Side-chain replacements in a minibinder against a PaaI family thioesterase

The target is a PaaI family thioesterase from a Betaproteobacteria bacterium: MARALGVRLTSLGRRRVRAELRVKPMHMNRTGRVNGGALMAFADVLGAAGTVANLPPGYRTATLESKTNFFAAGTGPVLKAVSVPLHIGRTTMVWQTTIRNQDGRAVAIVTQTQIVIPGEAAGKNKPEGERRKAEGERAGIGAKRR

The starting binder has 73 residues: NPEVARIARGLLEWAASQALGIDGEVRLPGPVLIEVDGRRYHVDAEAIAYRDADGRERLHVRRLGDEYIAPLN

The predicted pose of the binder on its target:
């Protein structure tokens, strides 16, 4: 997941996501520049996280489409990204993520569509009994798992 | 705060789905600053993802803590 890539979500709000990628050798091409696929995977984390912050309870998300334009070489030690929503709807959300080098130069921009998917419990025919095991009270979290 | 907890769980669920669907520990890397209704919370959470006997994906939250922080401005 994001941790394996070296991504940290530094801030998550409904209308803005900030994250950093700590650049590692696994991210780099032989030319010493950050691989485009690593940049795309980095941006995917932000769009997914922003969508999670806006999901109804019991819903999940997946990436439907993502488009990246690369402007400059990504360089370490840290890449920074900010994502903002272009659209937050019932069935889709669109995020635009800008990735910058530490000095502020834009590396890439990603526009990505997340689909909004009912969770496993969305089926009306699901047996009700499983749901009643709202375990230990809400312990400060949503009891709906999956 | 229940909304912060819901978002944190959603992040853990998403992270678990990205771990190729295999059982294992899932946690947010370090505290995440989550903003809800203009309030900021440092949130730290971890869970175990697994499949039950029916093949359903489950997430057992082992720890979820949040701490309110002064407003951004």
């Amino acid at each position: 997941m994001a941790r394996a890539l070296g991504v940290r979500l530094t801030s998550l709000g409904r209308r803005r996501v900030r994250a950093e990628l700590r650049v590692k050798p696994m991210h780099m091409n032989r030319t010493g520049r950050v691989n485009g696929g690593a940049l795309m995977a980095f941006a995917d984390v932000l769009g997914a996280a922003g969508t999670v912050a806006n999901l109804p309870p019991g819903y999940r998300t997946a990436t439907l489409e993502s488009k990246t334009n690369f402007f400059a070489a990504g360089t370490g030690p840290v890449l920074k990204a900010v994502s903002v929503p272009l659209h937050i709807g019932r069935t889709t959300m669109v995020w635009q993520t800008t990735i910058r080098n530490q000095d502020g130069r834009a590396v890439a921009i990603v526009t990505q569509t997340q689909i909004v998917i009912p969770g496993e419990a969305a089926g009306k025919n699901k047996p009700e009994g499983e749901r009643r095991k709202a375990e230990g009270e809400r312990a400060g979290i949503g009891a709906k798992r999956r | 705060n229940p909304e912060v907890a819901r978002i944190a769980r959603g992040l853990l669920e998403w992270a678990a789905s990205q771990a190729l669907g295999i059982d294992g520990e899932v946690r947010l890397p370090g505290p995440v600053l989550i903003e809800v209704d203009g309030r900021r919370y440092h949130v730290d959470a971890e869970a175990i993802a697994y499949r039950d006997a029916d093949g359903r994906e489950r997430l057992h939250v082992r720890r979820l803590g949040d701490e309110y922080i002064a407003p951004l401005n």

The site has two parts. The binder's first helix lays Ile7, Leu11 and Trp14 on a nonpolar patch that includes target Leu9, Leu12, Val45, Ala48, Ala49, Val52 and Ala53, while its Glu3 forms a salt bridge with target Arg14. The binder's second strand makes backbone hydrogen bonds with target Leu12. All structures and outcomes here are computed, and none has been confirmed by experiment.

The first variant has isoleucine in place of binder Leu28, a loop residue with no steady target contact. The predicted strength of binding grows, and the replacement is kept. Ile28 only grazes target Arg3, but the pose shifts, and binder Pro29 now packs against target Ala2 and Leu9 and forms a backbone hydrogen bond with the latter. The branched side chain may help by shaping the loop.

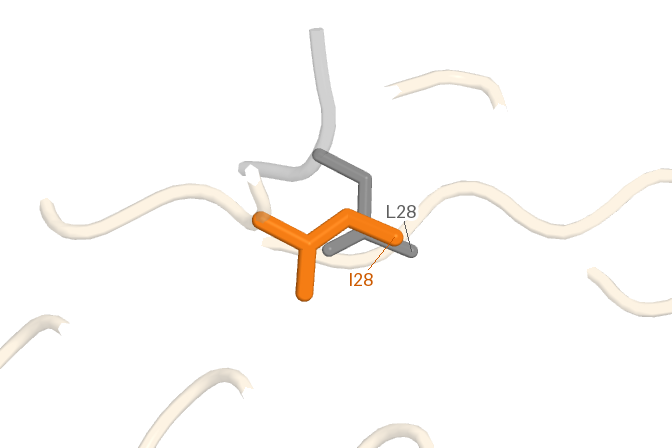
Isoleucine in place of Leu28, with the old side chain gray and the new one orange; target residues, blue in these close-ups, are too distant to appear. Here and below, any dashes link polar atoms that lie close in one sampled model; the discussion ignores those that don't recur across predictions.

The next variant puts tyrosine in place of binder Arg27, which lies against target Arg3, and isoleucine in place of Val32, which packs on target Leu9 and Ser11. The prediction is a large loss. Both new residues touch the target only lightly, and Pro29 loses its new contacts. Removing a like-charge pairing apparently does not make up for the poorer packing.

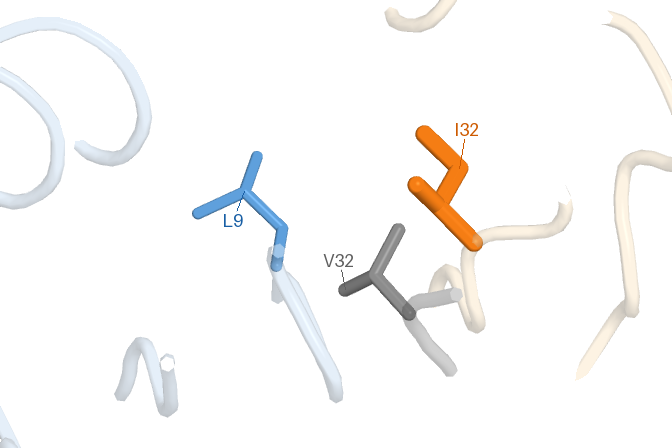
Isoleucine in place of Val32, with target Leu9.

Glycine in place of binder Ile28, which grazes target Arg3, is combined with isoleucine in place of Glu35, whose backbone bonds to target Leu12. Predicted binding goes down. The bond at position 35 survives, but Pro29 loses its hydrogen bond and its contact with target Ala2, perhaps because glycine loosens the loop.

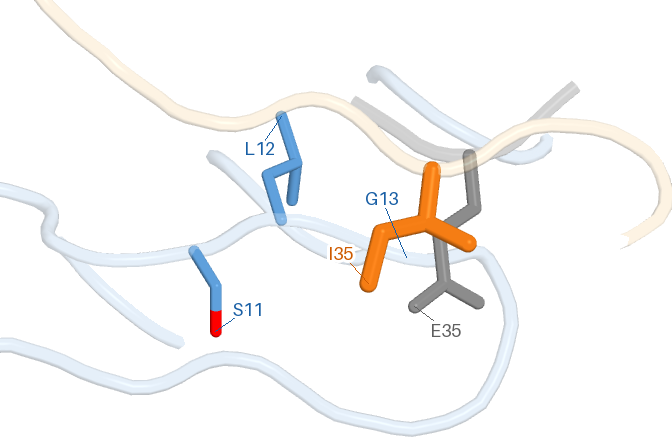
Isoleucine in place of Glu35, with target Ser11, Leu12 and Gly13.

Isoleucine in place of Glu35 returns, now with alanine in place of binder Glu57, which has no steady target contact. Modelled recognition is far poorer than in the best design so far. The bond to target Leu12 again holds, but Pro29 parts from target Leu9, and Val32 from target Ser11. Ile35 is common to both setbacks, though neither isolates it.

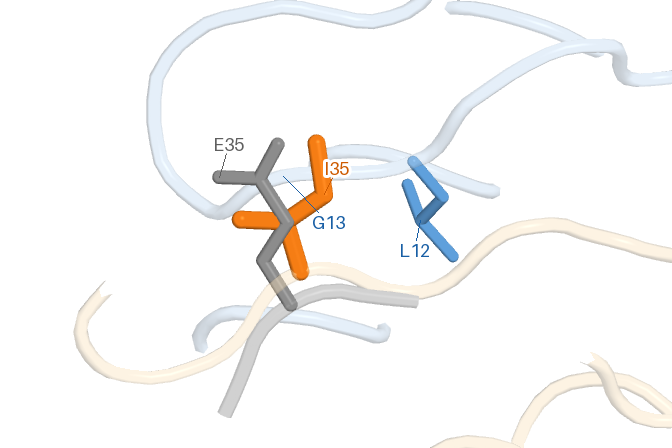
Isoleucine in place of Glu35, with target Leu12 and Gly13.

Another variant has isoleucine in place of binder Leu11, nestled among target Leu9, Leu12, Ala49 and Val52, and arginine in place of Gln18, which brushes target Met1. By the prediction, this is a severe loss for binding. No reliable pose emerges. Isoleucine branches closer to the backbone and may fit the patch badly, although Arg18 could also be responsible.

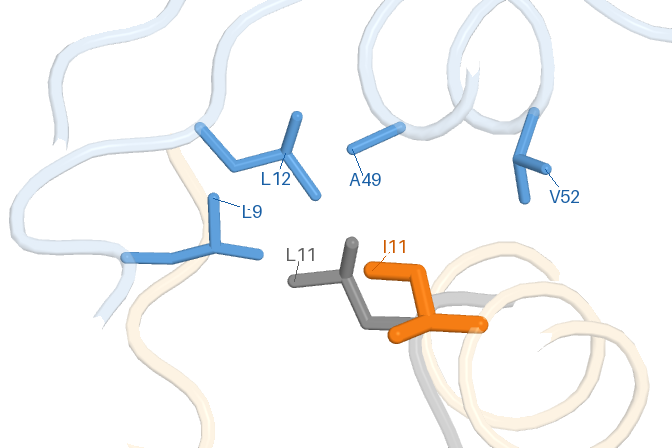
Isoleucine in place of Leu11, with target Leu9, Leu12, Ala49 and Val52.

With isoleucine in place of binder Arg58, a fourth-strand residue that just reaches target Glu120, the expected strength of binding shrinks. Ile58 makes no steady contact, and Pro29 and Val32 part from target Leu9 and Ser11, respectively. A weak charge attraction may be lost, but that does not readily explain these other changes.

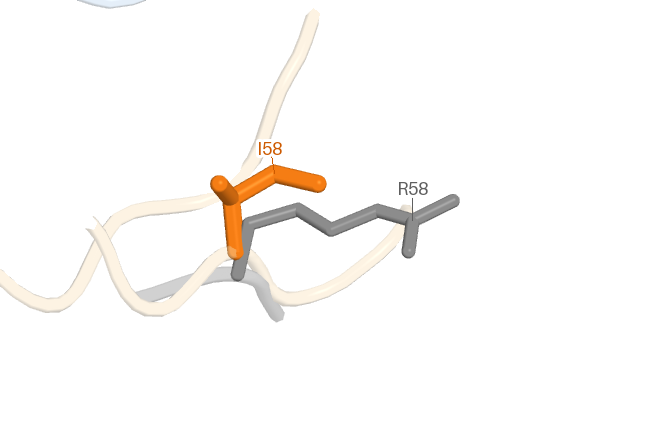
Isoleucine in place of Arg58, with no target residue near enough to draw.

Leucine then stands in place of binder Pro29, the loop's contact with target Ala2 and Leu9. The computed verdict is a large loss. The complex has no dependable pose, which suggests that proline's compact, rigid ring holds the loop in a shape that leucine cannot.

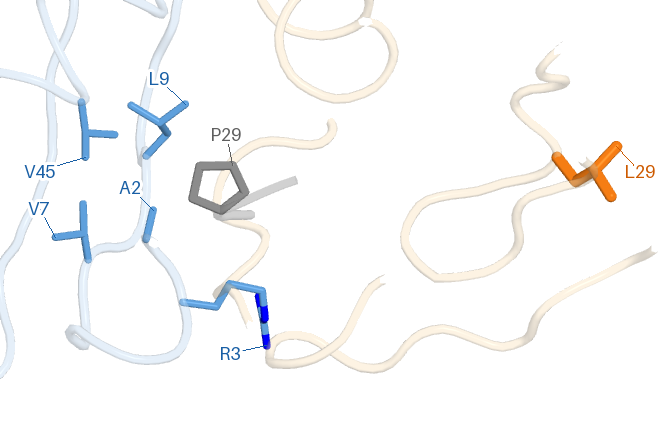
Leucine in place of Pro29, with target Ala2, Arg3, Val7, Leu9 and Val45.

On the binder's second strand, aspartate goes in place of Leu33, which packs on target Ser11 and bonds through its backbone to target Thr10 and Leu12, and leucine in place of Val36, which has no steady contact. Predicted binding goes up, and both are carried forward. Asp33 keeps the backbone bonds, while Leu36 reaches target Arg14. The longer leucine may add useful packing, and aspartate may suit the polar surroundings, but their shares cannot be separated.

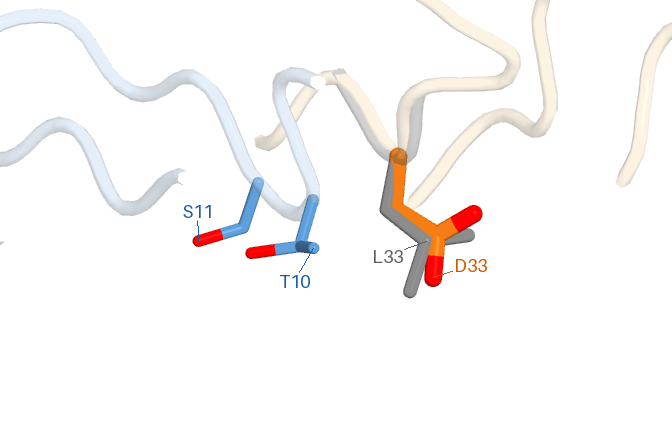
Aspartate in place of Leu33, with target Thr10 and Ser11.

The following variant has glutamine in place of binder Glu57, glutamate in place of Gly65 and glutamine in place of Asp66, all fourth-strand positions without steady target contact. Modelled recognition improves on the best design so far, and all three are retained. The pose shifts, yet none of the new residues engages the target, so the contacts leave the gain unexplained.

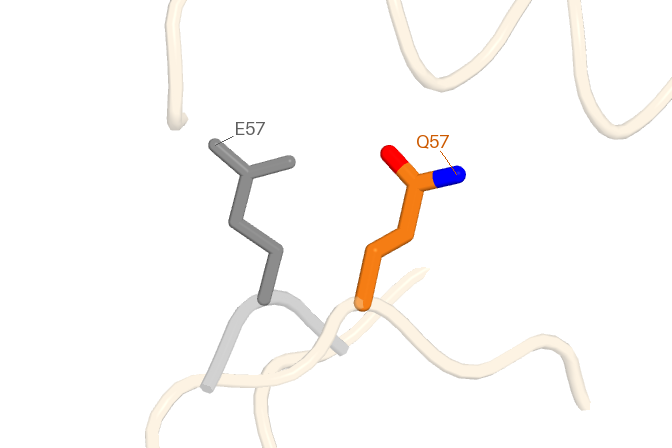
Glutamine in place of Glu57, with no target residue in range.

Aspartate in place of binder Gly24, which makes no steady contact, is paired with valine in place of Pro31, which skims target Leu9. The calculation makes this a loss for binding. Val31 still skims Leu9, but Arg27 stops packing on target Arg3, and Pro29 loses its hydrogen bond and its contact with target Ala2, hinting at a rearranged loop.

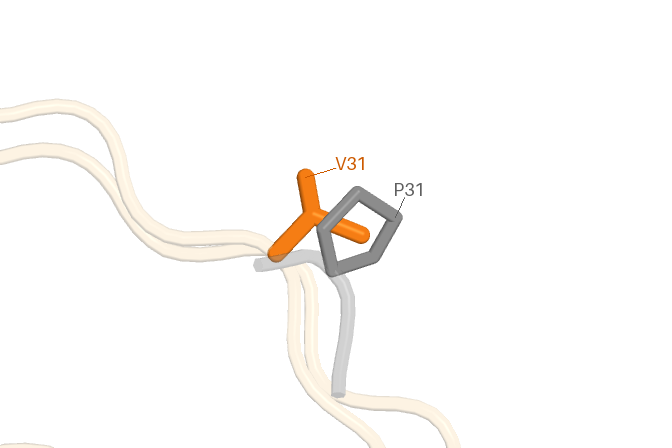
Valine in place of Pro31, with no target residue close by.

With valine in place of Pro31 as the only replacement, the predicted strength of binding also shrinks. The same contacts disappear, so this replacement suffices to cause the damage. Pro31 probably serves by positioning its neighbours.

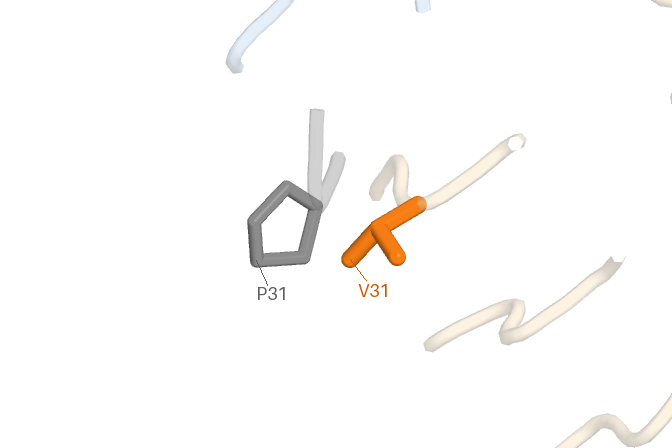
Valine in place of Pro31 alone, again with no target residue in range.

Next, arginine goes in place of binder Leu11, now packed on target Leu12, Ala49 and Val52, and glutamate in place of Asp37, a loop residue without steady contact. The predicted result is a heavy loss. No credible pose is found. The cost of burying a charge in the nonpolar patch is the likelier cause, though it is not tested alone.

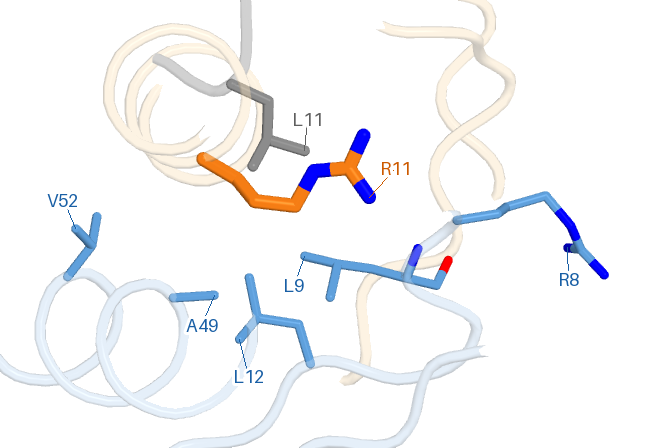
Arginine in place of Leu11, with target Arg8, Leu9, Leu12, Ala49 and Val52.

Phenylalanine in place of binder Ile7, which rests on target Ala53, accompanies lysine in place of Val32, which packs on target Leu9 and Ser11. Expected binding goes down sharply. Phe7 additionally reaches target Leu12, Gly13 and Arg14, while Lys32 trades its packing for a backbone bond to target Thr10. Leu11 leaves target Val52 and Trp14 leaves target Val45, so the larger ring may gain contacts by displacing the helix.

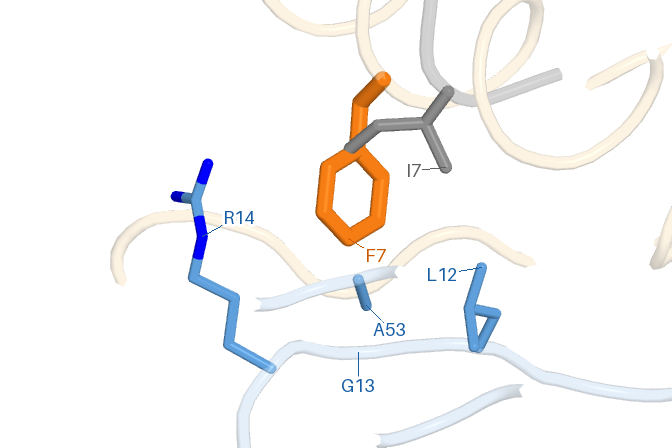
Phenylalanine in place of Ile7, with target Leu12, Gly13, Arg14 and Ala53.

A further variant has tyrosine in place of binder Leu11 in the nonpolar patch, tryptophan in place of Arg27 beside target Arg3, and methionine in place of Glu35, bonded to target Leu12. Computed recognition is far poorer than in the best design so far. Trp27 and Met35 preserve those contacts, but Tyr11 packs on target Leu9 and Ala49, giving up Leu12 and Val52, and Pro29 leaves target Leu9. Tyrosine may be the wrong shape, although any of the three could contribute.

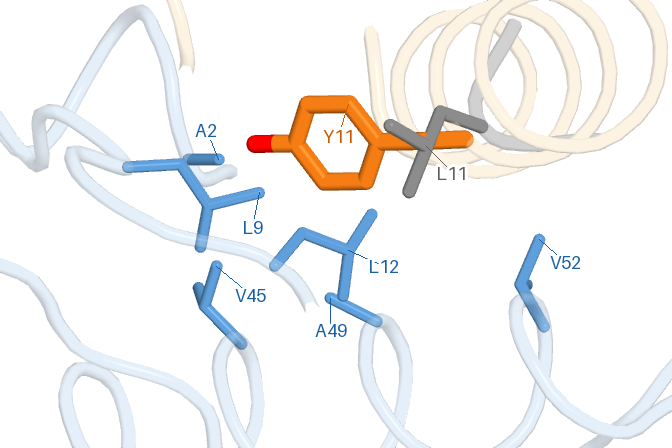
Tyrosine in place of Leu11, with target Leu9, Leu12, Ala49 and Val52 among the residues drawn.

In the binder's loops, serine goes in place of Asn1 and aspartate in place of Gly21, neither in steady contact, and methionine in place of Gly30, which brushes target Arg3 and Leu9. As modelled, this makes little difference to binding, and the replacements are not kept. Met30 grazes target Leu9, while Pro29 loses its hydrogen bond and its contact with target Ala2. Those contacts alone evidently do not decide the outcome.

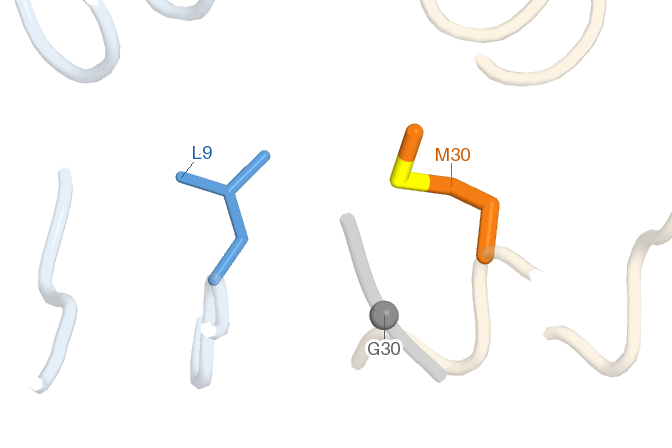
Methionine in place of Gly30, with target Leu9.

With proline in place of binder Glu35, bonded to target Leu12, and asparagine in place of Asp37, which has no steady contact, the predicted strength of binding shrinks. Pro35 packs on target Leu12 without the hydrogen bond, while Ile34 parts from that residue and Leu36 from target Arg14. Proline lacks a backbone NH and probably disrupts the strand pairing.

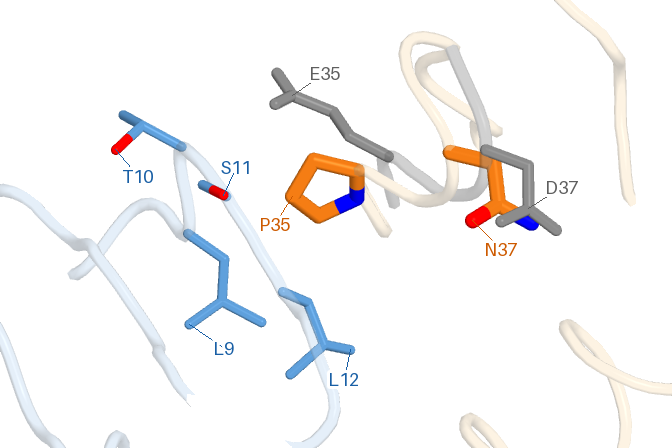
Proline in place of Glu35 and asparagine in place of Asp37, with target Leu9, Thr10, Ser11 and Leu12.

Tyrosine is also tried in place of binder Leu20, a loop residue with no steady target contact. The prediction is a large loss. No trustworthy pose results, and the contacts offer no explanation, though the binder's own packing may be disturbed.

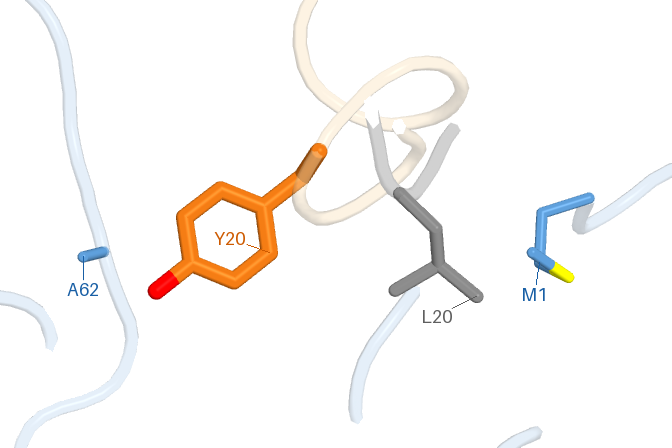
Tyrosine in place of Leu20, with target Met1 and Ala62.

The best design overall carries Ile28, Asp33, Leu36, Gln57, Glu65 and Gln66, and is predicted to bind far better than the starting binder, with a confidently modelled interface: NPEVARIARGLLEWAASQALGIDGEVRIPGPVDIELDGRRYHVDAEAIAYRDADGRQRLHVRRLEQEYIAPLN

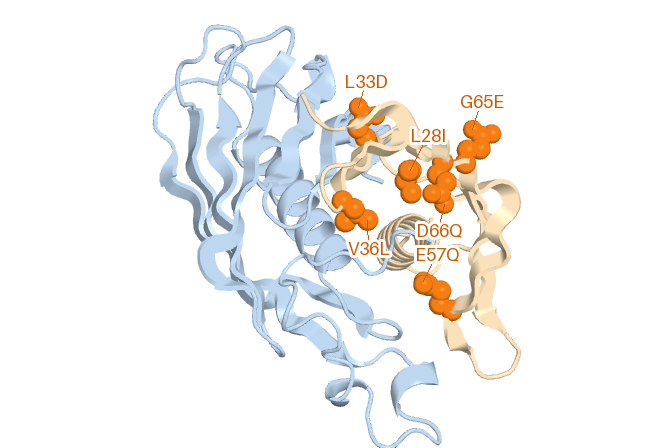
The final complex, with the target pale blue, the binder pale orange and the side chains that differ from the start as orange spheres.

The predictions favor a binder that covers the target's nonpolar patch with Ile7, Leu11 and Trp14 and pairs its backbone at positions 33 and 35 with target Thr10 and Leu12. The preceding loop does well with branched Ile28 and rigid prolines at 29 and 31, followed by a small nonpolar Val32 against target Leu9 and Ser11. Position 33 accepts an acidic side chain, and target Arg14 is met by Glu3 and Leu36. The predictions argue against replacing either loop proline, Leu20 with tyrosine or Arg58 with isoleucine. Less certainly, since these changes come in combinations, they disfavor a charged, aromatic or beta-branched residue at 11, a bulky ring at 7, and proline or other nonpolar residues at 35.